Nanobody variants against a Streptomyces MarR family regulator

The target is a MarR family transcriptional regulator from Streptomyces, possibly a single domain of it. The site combines a helical surface with neighbouring loops, and presents basic side chains among prolines, threonines, serines and a few aromatic rings.

Target sequence: MTLMETPQTPGGEETLTIPKLAARAGVSRTLVHRLATNPAEGWPAPRFRPGSSRPEYPVAWFDTYWAQRQARITQGRCTDLQRGPDGA

Starting nanobody (VHH): DVQLVESGGGLVQPGGSLRLSCAASGRTSSIYEMGWFRQAPGKEREFIGAIYVATGVTYYALSEKGRFTISRDNSKNTLYLQMNSLRPEDTAVYYCAAVLWTDDEDGDEEYWGQGTLVTVSS

All structures and binding outcomes here are computed predictions, with no experiment behind them. Numbering runs sequentially along each chain and follows no antibody scheme.

In the starting model, the binder's acidic CDR3 meets target Lys20, Arg29 and Arg54, its CDR2 covers target His33 and Thr37, and its framework aromatics rest on target Phe48, Ser52 and Ser53. Each round makes two replacements in the working design, the best nanobody so far, and is judged against it.

Round 1 is D106P/E110L. Binder Asp106 forms a salt bridge with target Lys20, while binder Glu110 forms one with target Arg54 and hydrogen bonds to Ser53. Predicted binding deteriorates sharply, and the variant cannot be placed reliably. Losing two charge pairs is a plausible cause, though proline may also distort the loop.

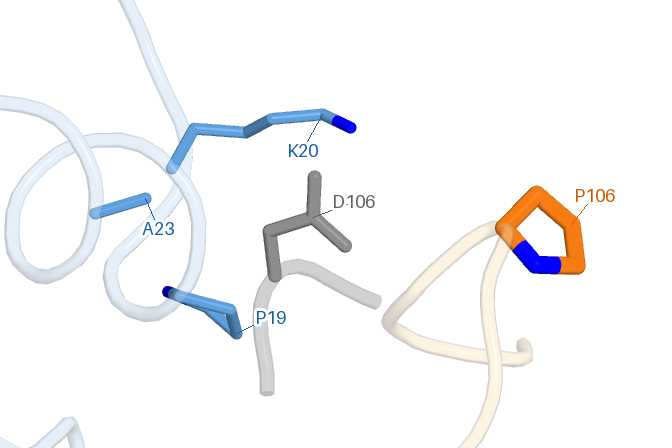
D106P overlaid on the earlier pose, with the old side chain gray, the new one orange, and target Pro19, Lys20 and Ala23 blue. Only one of the repeated predictions is pictured each time, with dashes for its possible hydrogen bonds; a bond that most other predictions lack is treated as absent in the text.

Round 2 is E33R/D108N. Binder Glu33 lies against target Pro55, and binder Asp108 touches target Pro19 and pairs with Arg54. The variant likely loses on binding by a wide margin. No dependable pose emerges, perhaps because removing two acids and adding an arginine suits this basic site poorly.

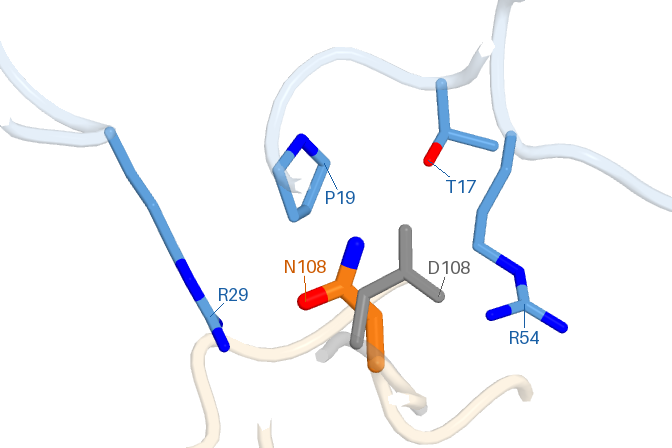
D108N with target Thr17, Pro19, Arg29 and Arg54.

Round 3, Y59R/E109I, replaces a CDR2 tyrosine resting on target Pro46 and a CDR3 glutamate that grazes target Arg54. It is likely a setback. The placement is uncertain, so contacts cannot say whether the lost ring or the more positive charge matters more.

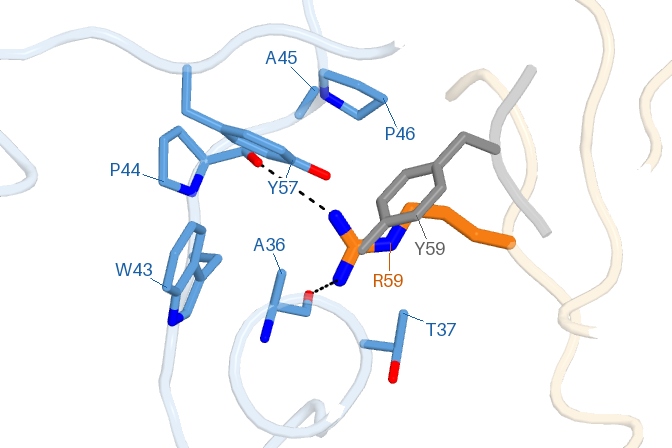
Y59R near target Thr37, Ala45, Pro46 and Tyr57.

Round 4 is A54D/T55V, in CDR2. Binder Ala54 just reaches target His33, and binder Thr55 hydrogen bonds to target Thr37. Predicted binding is improved, and this becomes the working design. The valine keeps contact with Thr37 without the hydrogen bond, while the aspartate only brushes His33. Nonpolar contact with the threonine's methyl group or the extra negative charge could help, but the contacts do not settle it.

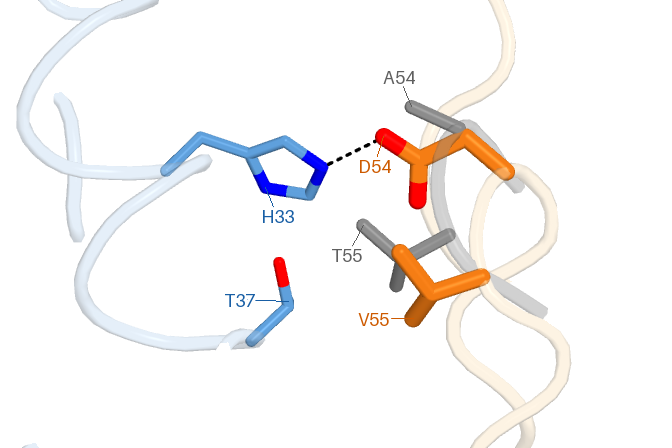
A54D/T55V with target His33 and Thr37.

Round 5 is D106W/D108Y. Binder Asp106 now only skims target Pro19, Lys20 and Ala23, while binder Asp108 retains its salt bridge to target Arg54. Expected affinity is severely compromised, with no trustworthy pose. Two large aromatics probably crowd the loop while removing charge that complements the target.

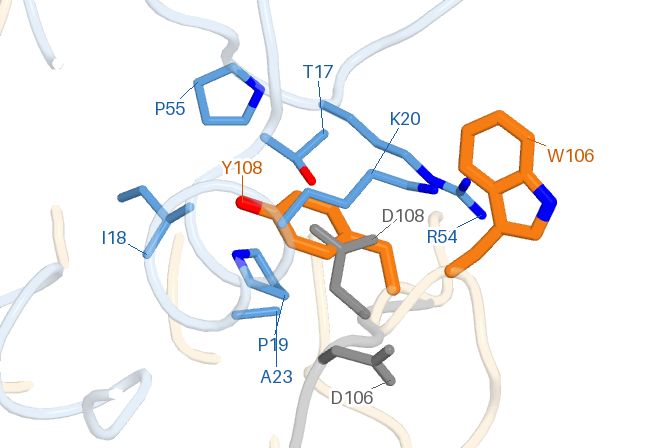
D106W/D108Y near target Pro19, Lys20, Ala23 and Arg54.

Round 6 is Y32R/V55D. Binder Tyr32 lightly touches target Pro19, His33 and Pro55, and binder Val55 sits against target Thr37. Engagement with the target likely fades a great deal. The model finds no settled arrangement, possibly because both new charges would have to shed water at the interface without a partner.

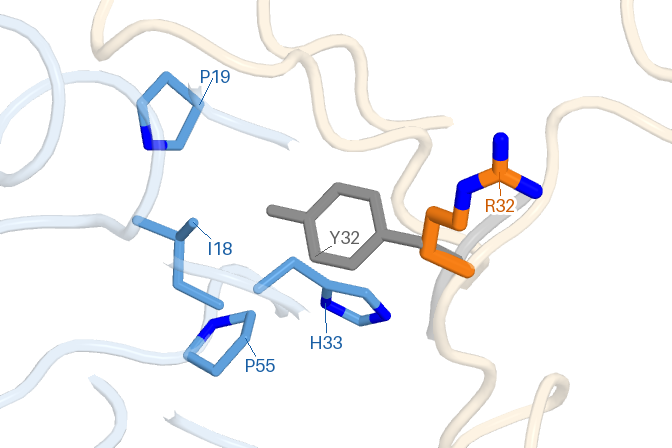
Y32R overlaid on the earlier pose, with target Ile18, Pro19, His33 and Pro55.

Round 7, Y32F/D108N, removes the hydroxyl from that lightly engaged tyrosine and neutralizes an aspartate paired with target Arg54. Computed binding deteriorates. The phenylalanine meets target His33, and the asparagine still hydrogen bonds to Arg54, but both salt bridges to that arginine disappear, along with some contacts to target Arg29. This suggests that an amide cannot stand in for the charge at position 108.

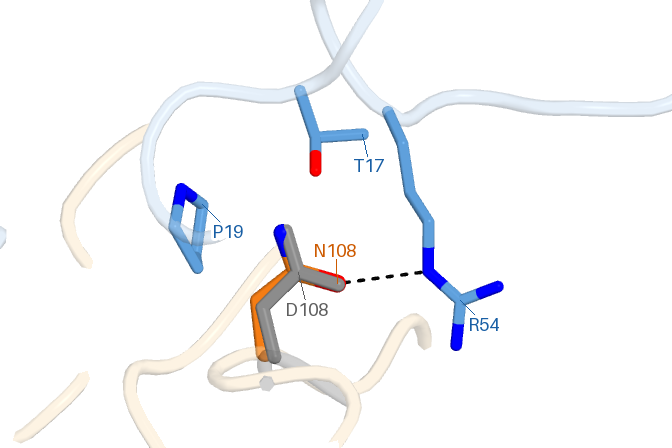
D108N with target Thr17, Pro19 and Arg54.

Round 8 is Y52M/W101D. Binder Tyr52 nestles among target His33, Thr37 and Pro55 and hydrogen bonds to Tyr57; binder Trp101 spans target Ile18, Pro19, Arg29 and His33. The variant likely loses heavily to the working design and has no reliable pose. The two rings probably supply central packing that smaller side chains cannot reproduce.

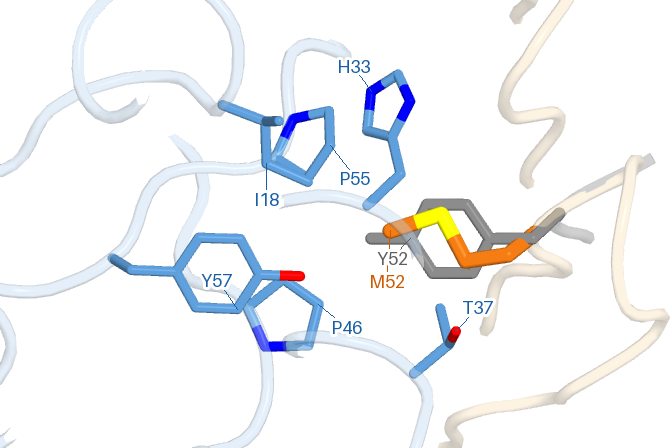
Y52M among target His33, Thr37, Pro55 and Tyr57.

Round 9 is A97W/E110G. Binder Ala97 scarcely reaches target Ser53, whereas binder Glu110 holds both that serine and target Arg54. The pair is likely a step backward. The pose shifts, with the tryptophan against target Pro46, Phe48 and Pro55 and the glycine making only a backbone hydrogen bond to Ser53. The new packing apparently fails to repay the lost salt bridge and disturbed framework contacts.

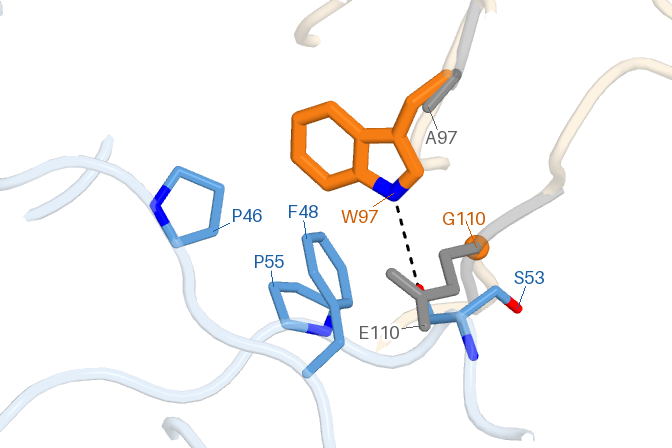
A97W/E110G with target Pro46, Phe48, Ser53 and Pro55, the old binder overlaid on the new pose.

Round 10 is G107L/D108Y. Binder Gly107 makes a backbone hydrogen bond with target Arg29, and binder Asp108 pairs with target Arg54. Modelled binding is badly impaired, leaving the placement unresolved. Besides the lost charge, leucine may disfavor a loop shape that glycine allows.

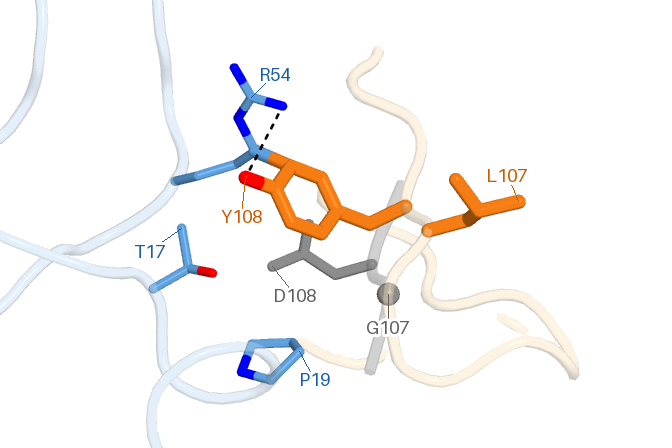
G107L/D108Y with target Thr17, Pro19 and Arg54.

Round 11 is E33L/V57I. Binder Glu33 lies on target Pro55, and binder Val57 makes marginal contact with target Thr37. Predicted affinity is greatly improved, and both replacements enter the working design. The leucine keeps the Pro55 contact, now joined by binder Tyr32, and the isoleucine fits against target Thr37 and Pro39. Leucine probably avoids burying a charge against a proline ring while isoleucine fills more space, though their shares cannot be separated.

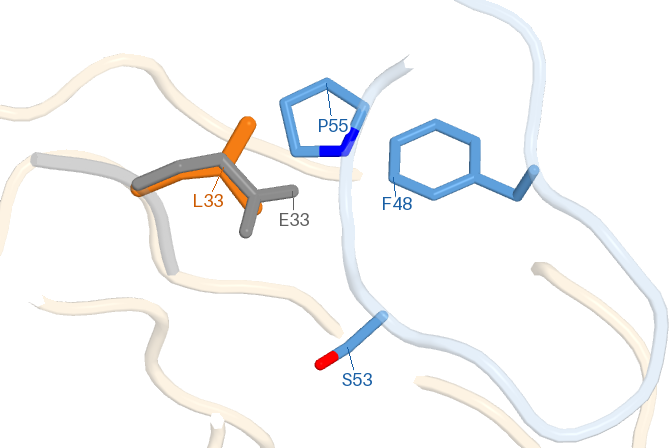
E33L with target Phe48, Ser53 and Pro55.

Round 12 is D54S/T102D. Binder Asp54 grazes target His33, and binder Thr102 has a backbone hydrogen bond with target Arg29. Engagement likely weakens greatly. The serine has no stable contact, and the new aspartate hardly reaches Arg29. CDR3 gains other hydrogen bonds, but binder Tyr52 loses its packing against target Ile18, His33 and Pro55, which may be the larger cost.

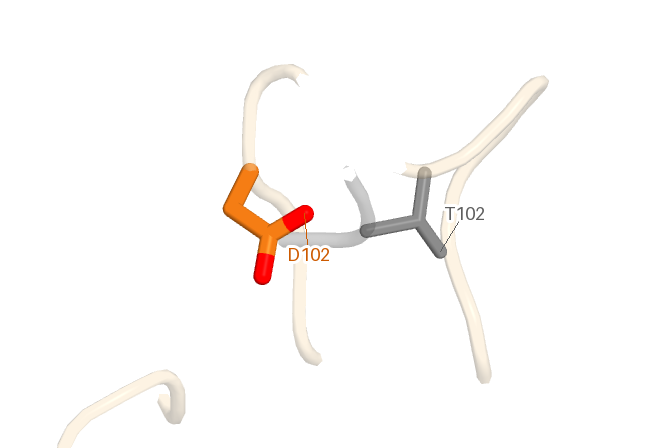
T102D, with the old binder overlaid on the new pose and no target residue near enough to draw.

Round 13 is Y52Q/A97H. Binder Tyr52 contacts target Ile18, His33, Thr37, Pro55 and Tyr57, while binder Ala97 sits at the edge of target Ser53. Predicted binding deteriorates steeply, and no convincing complex forms. Glutamine presumably lacks the ring's broad surface, and histidine may add unwelcome bulk.

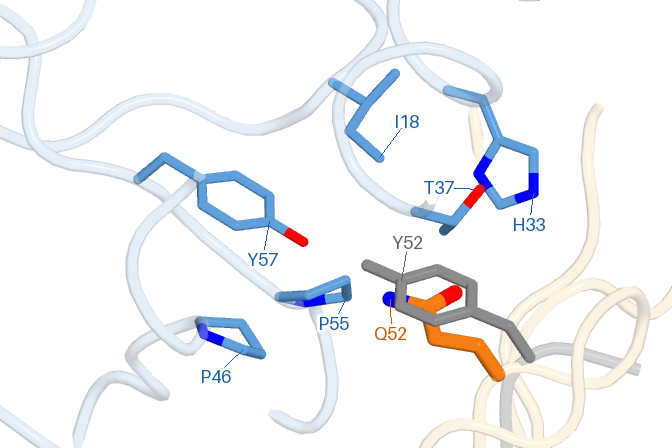
Y52Q among target Ile18, His33, Thr37, Pro55 and Tyr57.

Round 14 is Y32L/D106S. Binder Tyr32 rests on target Pro55, and binder Asp106 has a backbone hydrogen bond with target Lys20. The variant likely wins on binding and becomes the working design. The serine keeps that bond, while the leucine has no lasting target contact. Binder Trp101 trades target Ile18 for Thr30, binder Glu105 gains a backbone hydrogen bond with target Arg29, and some other packing is lost. The benefit may be indirect, as these mixed changes do not clearly explain it.

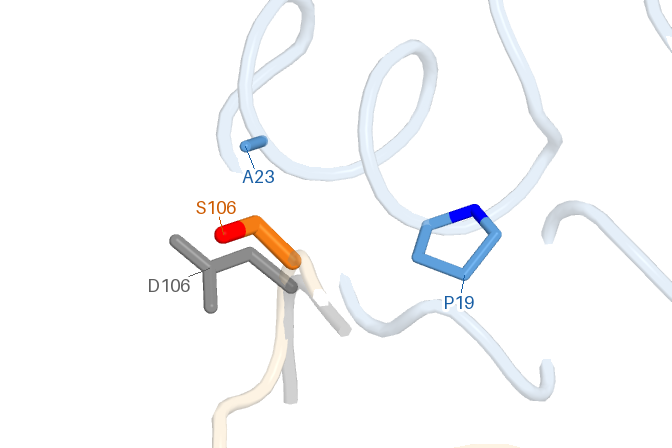
D106S with target Pro19 and Ala23.

Round 15 is D54T/E110Q. Binder Asp54 now hydrogen bonds to target His33, and binder Glu110 still engages target Ser53 and Arg54. Computed binding is strongly impaired. The threonine loses hold of His33, and the glutamine keeps the Ser53 hydrogen bonds but lacks the salt bridge. Since glutamine nearly matches glutamate in shape, charge seems to matter, though either replacement could be responsible.

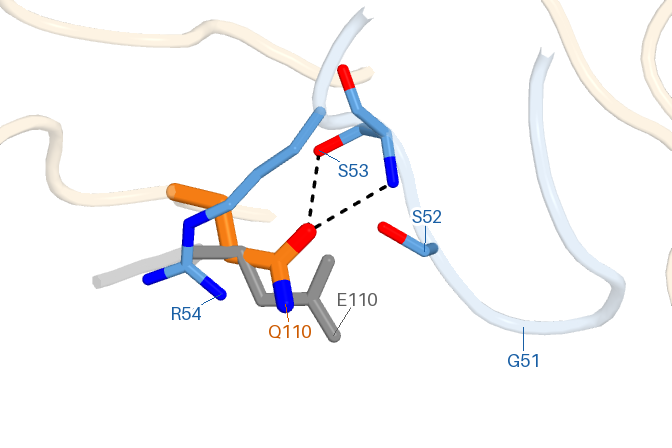
E110Q with target Gly51, Ser52, Ser53 and Arg54.

Round 16 is E105D/S106D. Binder Glu105 forms a salt bridge with target Arg29, and binder Ser106 has the backbone hydrogen bond with target Lys20. Expected affinity is essentially unaltered, and the working design stays. The shorter acid at 105 only brushes Arg29, while the aspartate at 106 keeps the bond and adds contact with Lys20. The effects may cancel, or both may be small.

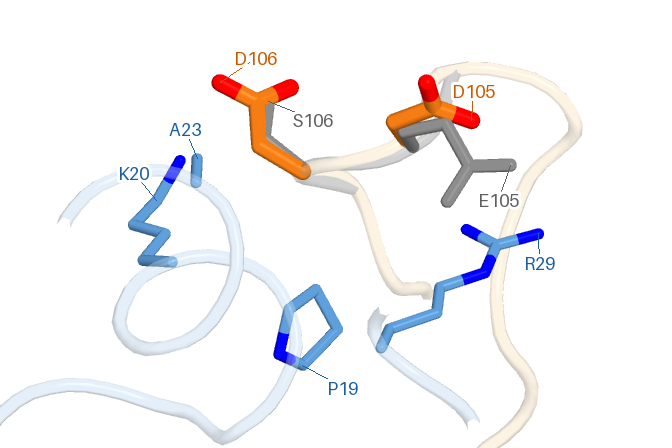
E105D/S106D with target Pro19, Lys20, Ala23 and Arg29.

Round 17, Y52K/E110W, replaces the tyrosine seated among target His33, Thr37 and Pro55 and the glutamate paired with target Arg54. Engagement likely falls steeply, and the binder has no well-defined position. A plausible reading is that aromatic packing and a salt bridge vanish together, with lysine adding charge to an already basic site.

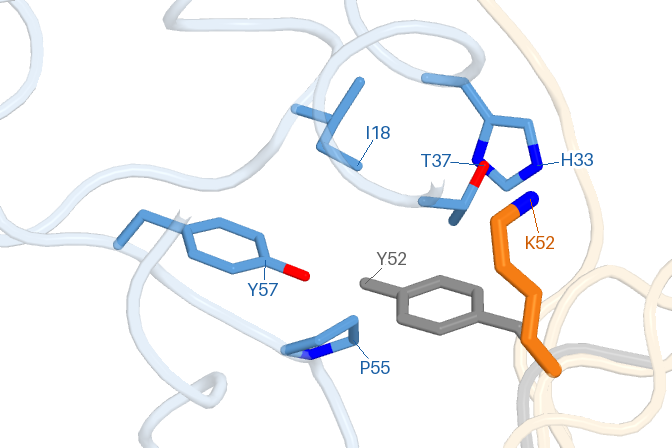
Y52K overlaid on the earlier pose, with target His33, Thr37, Pro55 and Tyr57.

Round 18, D108Y/E110H, replaces both acids that form salt bridges with target Arg54. It is likely a major setback. The tyrosine spreads over target Thr17, Pro19, Arg54 and Pro55, and the histidine hydrogen bonds to target Ser53 and Arg54. Both salt bridges are gone, however, as are backbone bonds to target Lys20 and Arg29. Broader contact seems a poor substitute for charge pairing here.

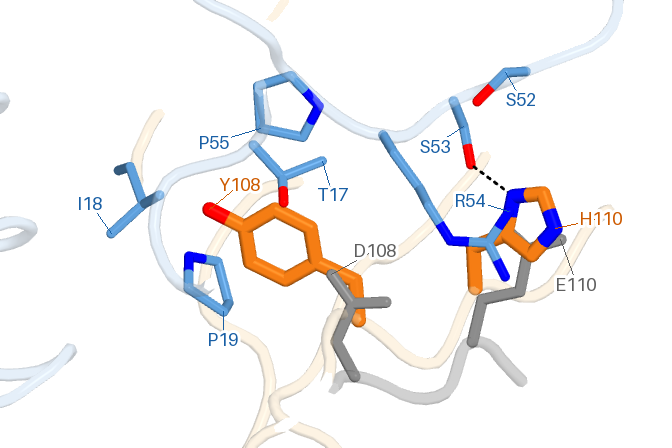
D108Y/E110H near target Thr17, Pro19, Ser53, Arg54 and Pro55.

Round 19 is L33R/E110D. Binder Leu33 lies against target Phe48 and Pro55, and binder Glu110 links target Ser53 and Arg54. Predicted binding is severely impaired, without a credible pose. Arginine probably suits the nonpolar patch poorly, and aspartate may be too short to reproduce the glutamate's bonds.

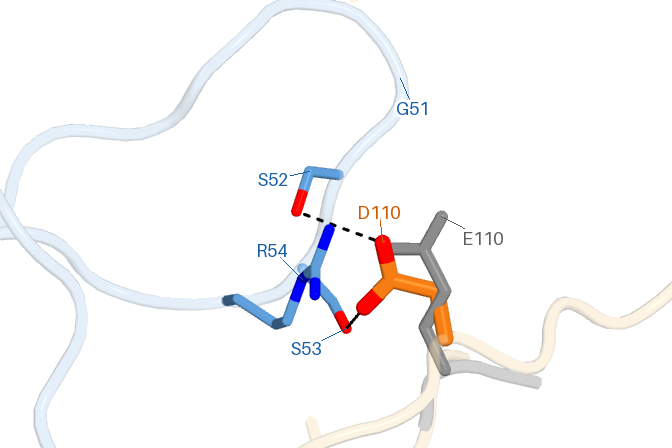
E110D with target Gly51, Ser52, Ser53 and Arg54.

The best design overall is the working design from round 14. It carries Y32L/E33L/A54D/T55V/V57I/D106S and is predicted to bind far better than the start, with a confidently modelled interface.

Final sequence: DVQLVESGGGLVQPGGSLRLSCAASGRTSSILLMGWFRQAPGKEREFIGAIYVDVGITYYALSEKGRFTISRDNSKNTLYLQMNSLRPEDTAVYYCAAVLWTDDESGDEEYWGQGTLVTVSS

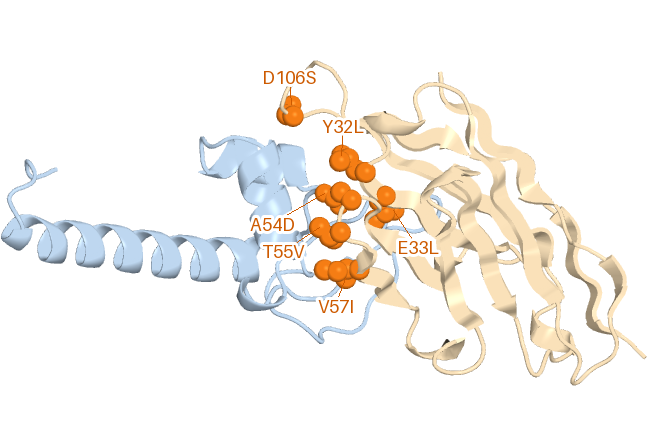
The final complex, with the target pale blue, the binder pale orange and side chains that differ from the start as orange spheres.

The predictions favor a binder with an aromatic centre, nonpolar side chains beside it and well-placed acids in CDR3, although paired replacements leave each position's role an inference. At the centre, binder Tyr52 meets target His33, Thr37, Pro55 and Tyr57, and binder Trp101 covers target Pro19, Arg29, Thr30 and His33. Aliphatic residues suit binder position 33, against target Phe48 and Pro55, and positions 55 and 57, around target Thr37 and Pro39. Binder Tyr59 and the untested framework residues Phe37, Phe47 and Trp112 complete the packing along the target's loops.

Among polar contacts, the predictions favor keeping binder Asp108 and Glu110 on target Arg54, binder Asp54 beside target His33, and a CDR3 shape that preserves backbone bonds with target Arg29. Binder positions 32, 105 and 106 appear more forgiving, accepting leucine, aspartate and serine respectively. They disfavor removing either acid from target Arg54, even for more contact area, as well as giving up the central rings, crowding CDR3 with bulky residues, or bringing arginine or lysine to this basic surface.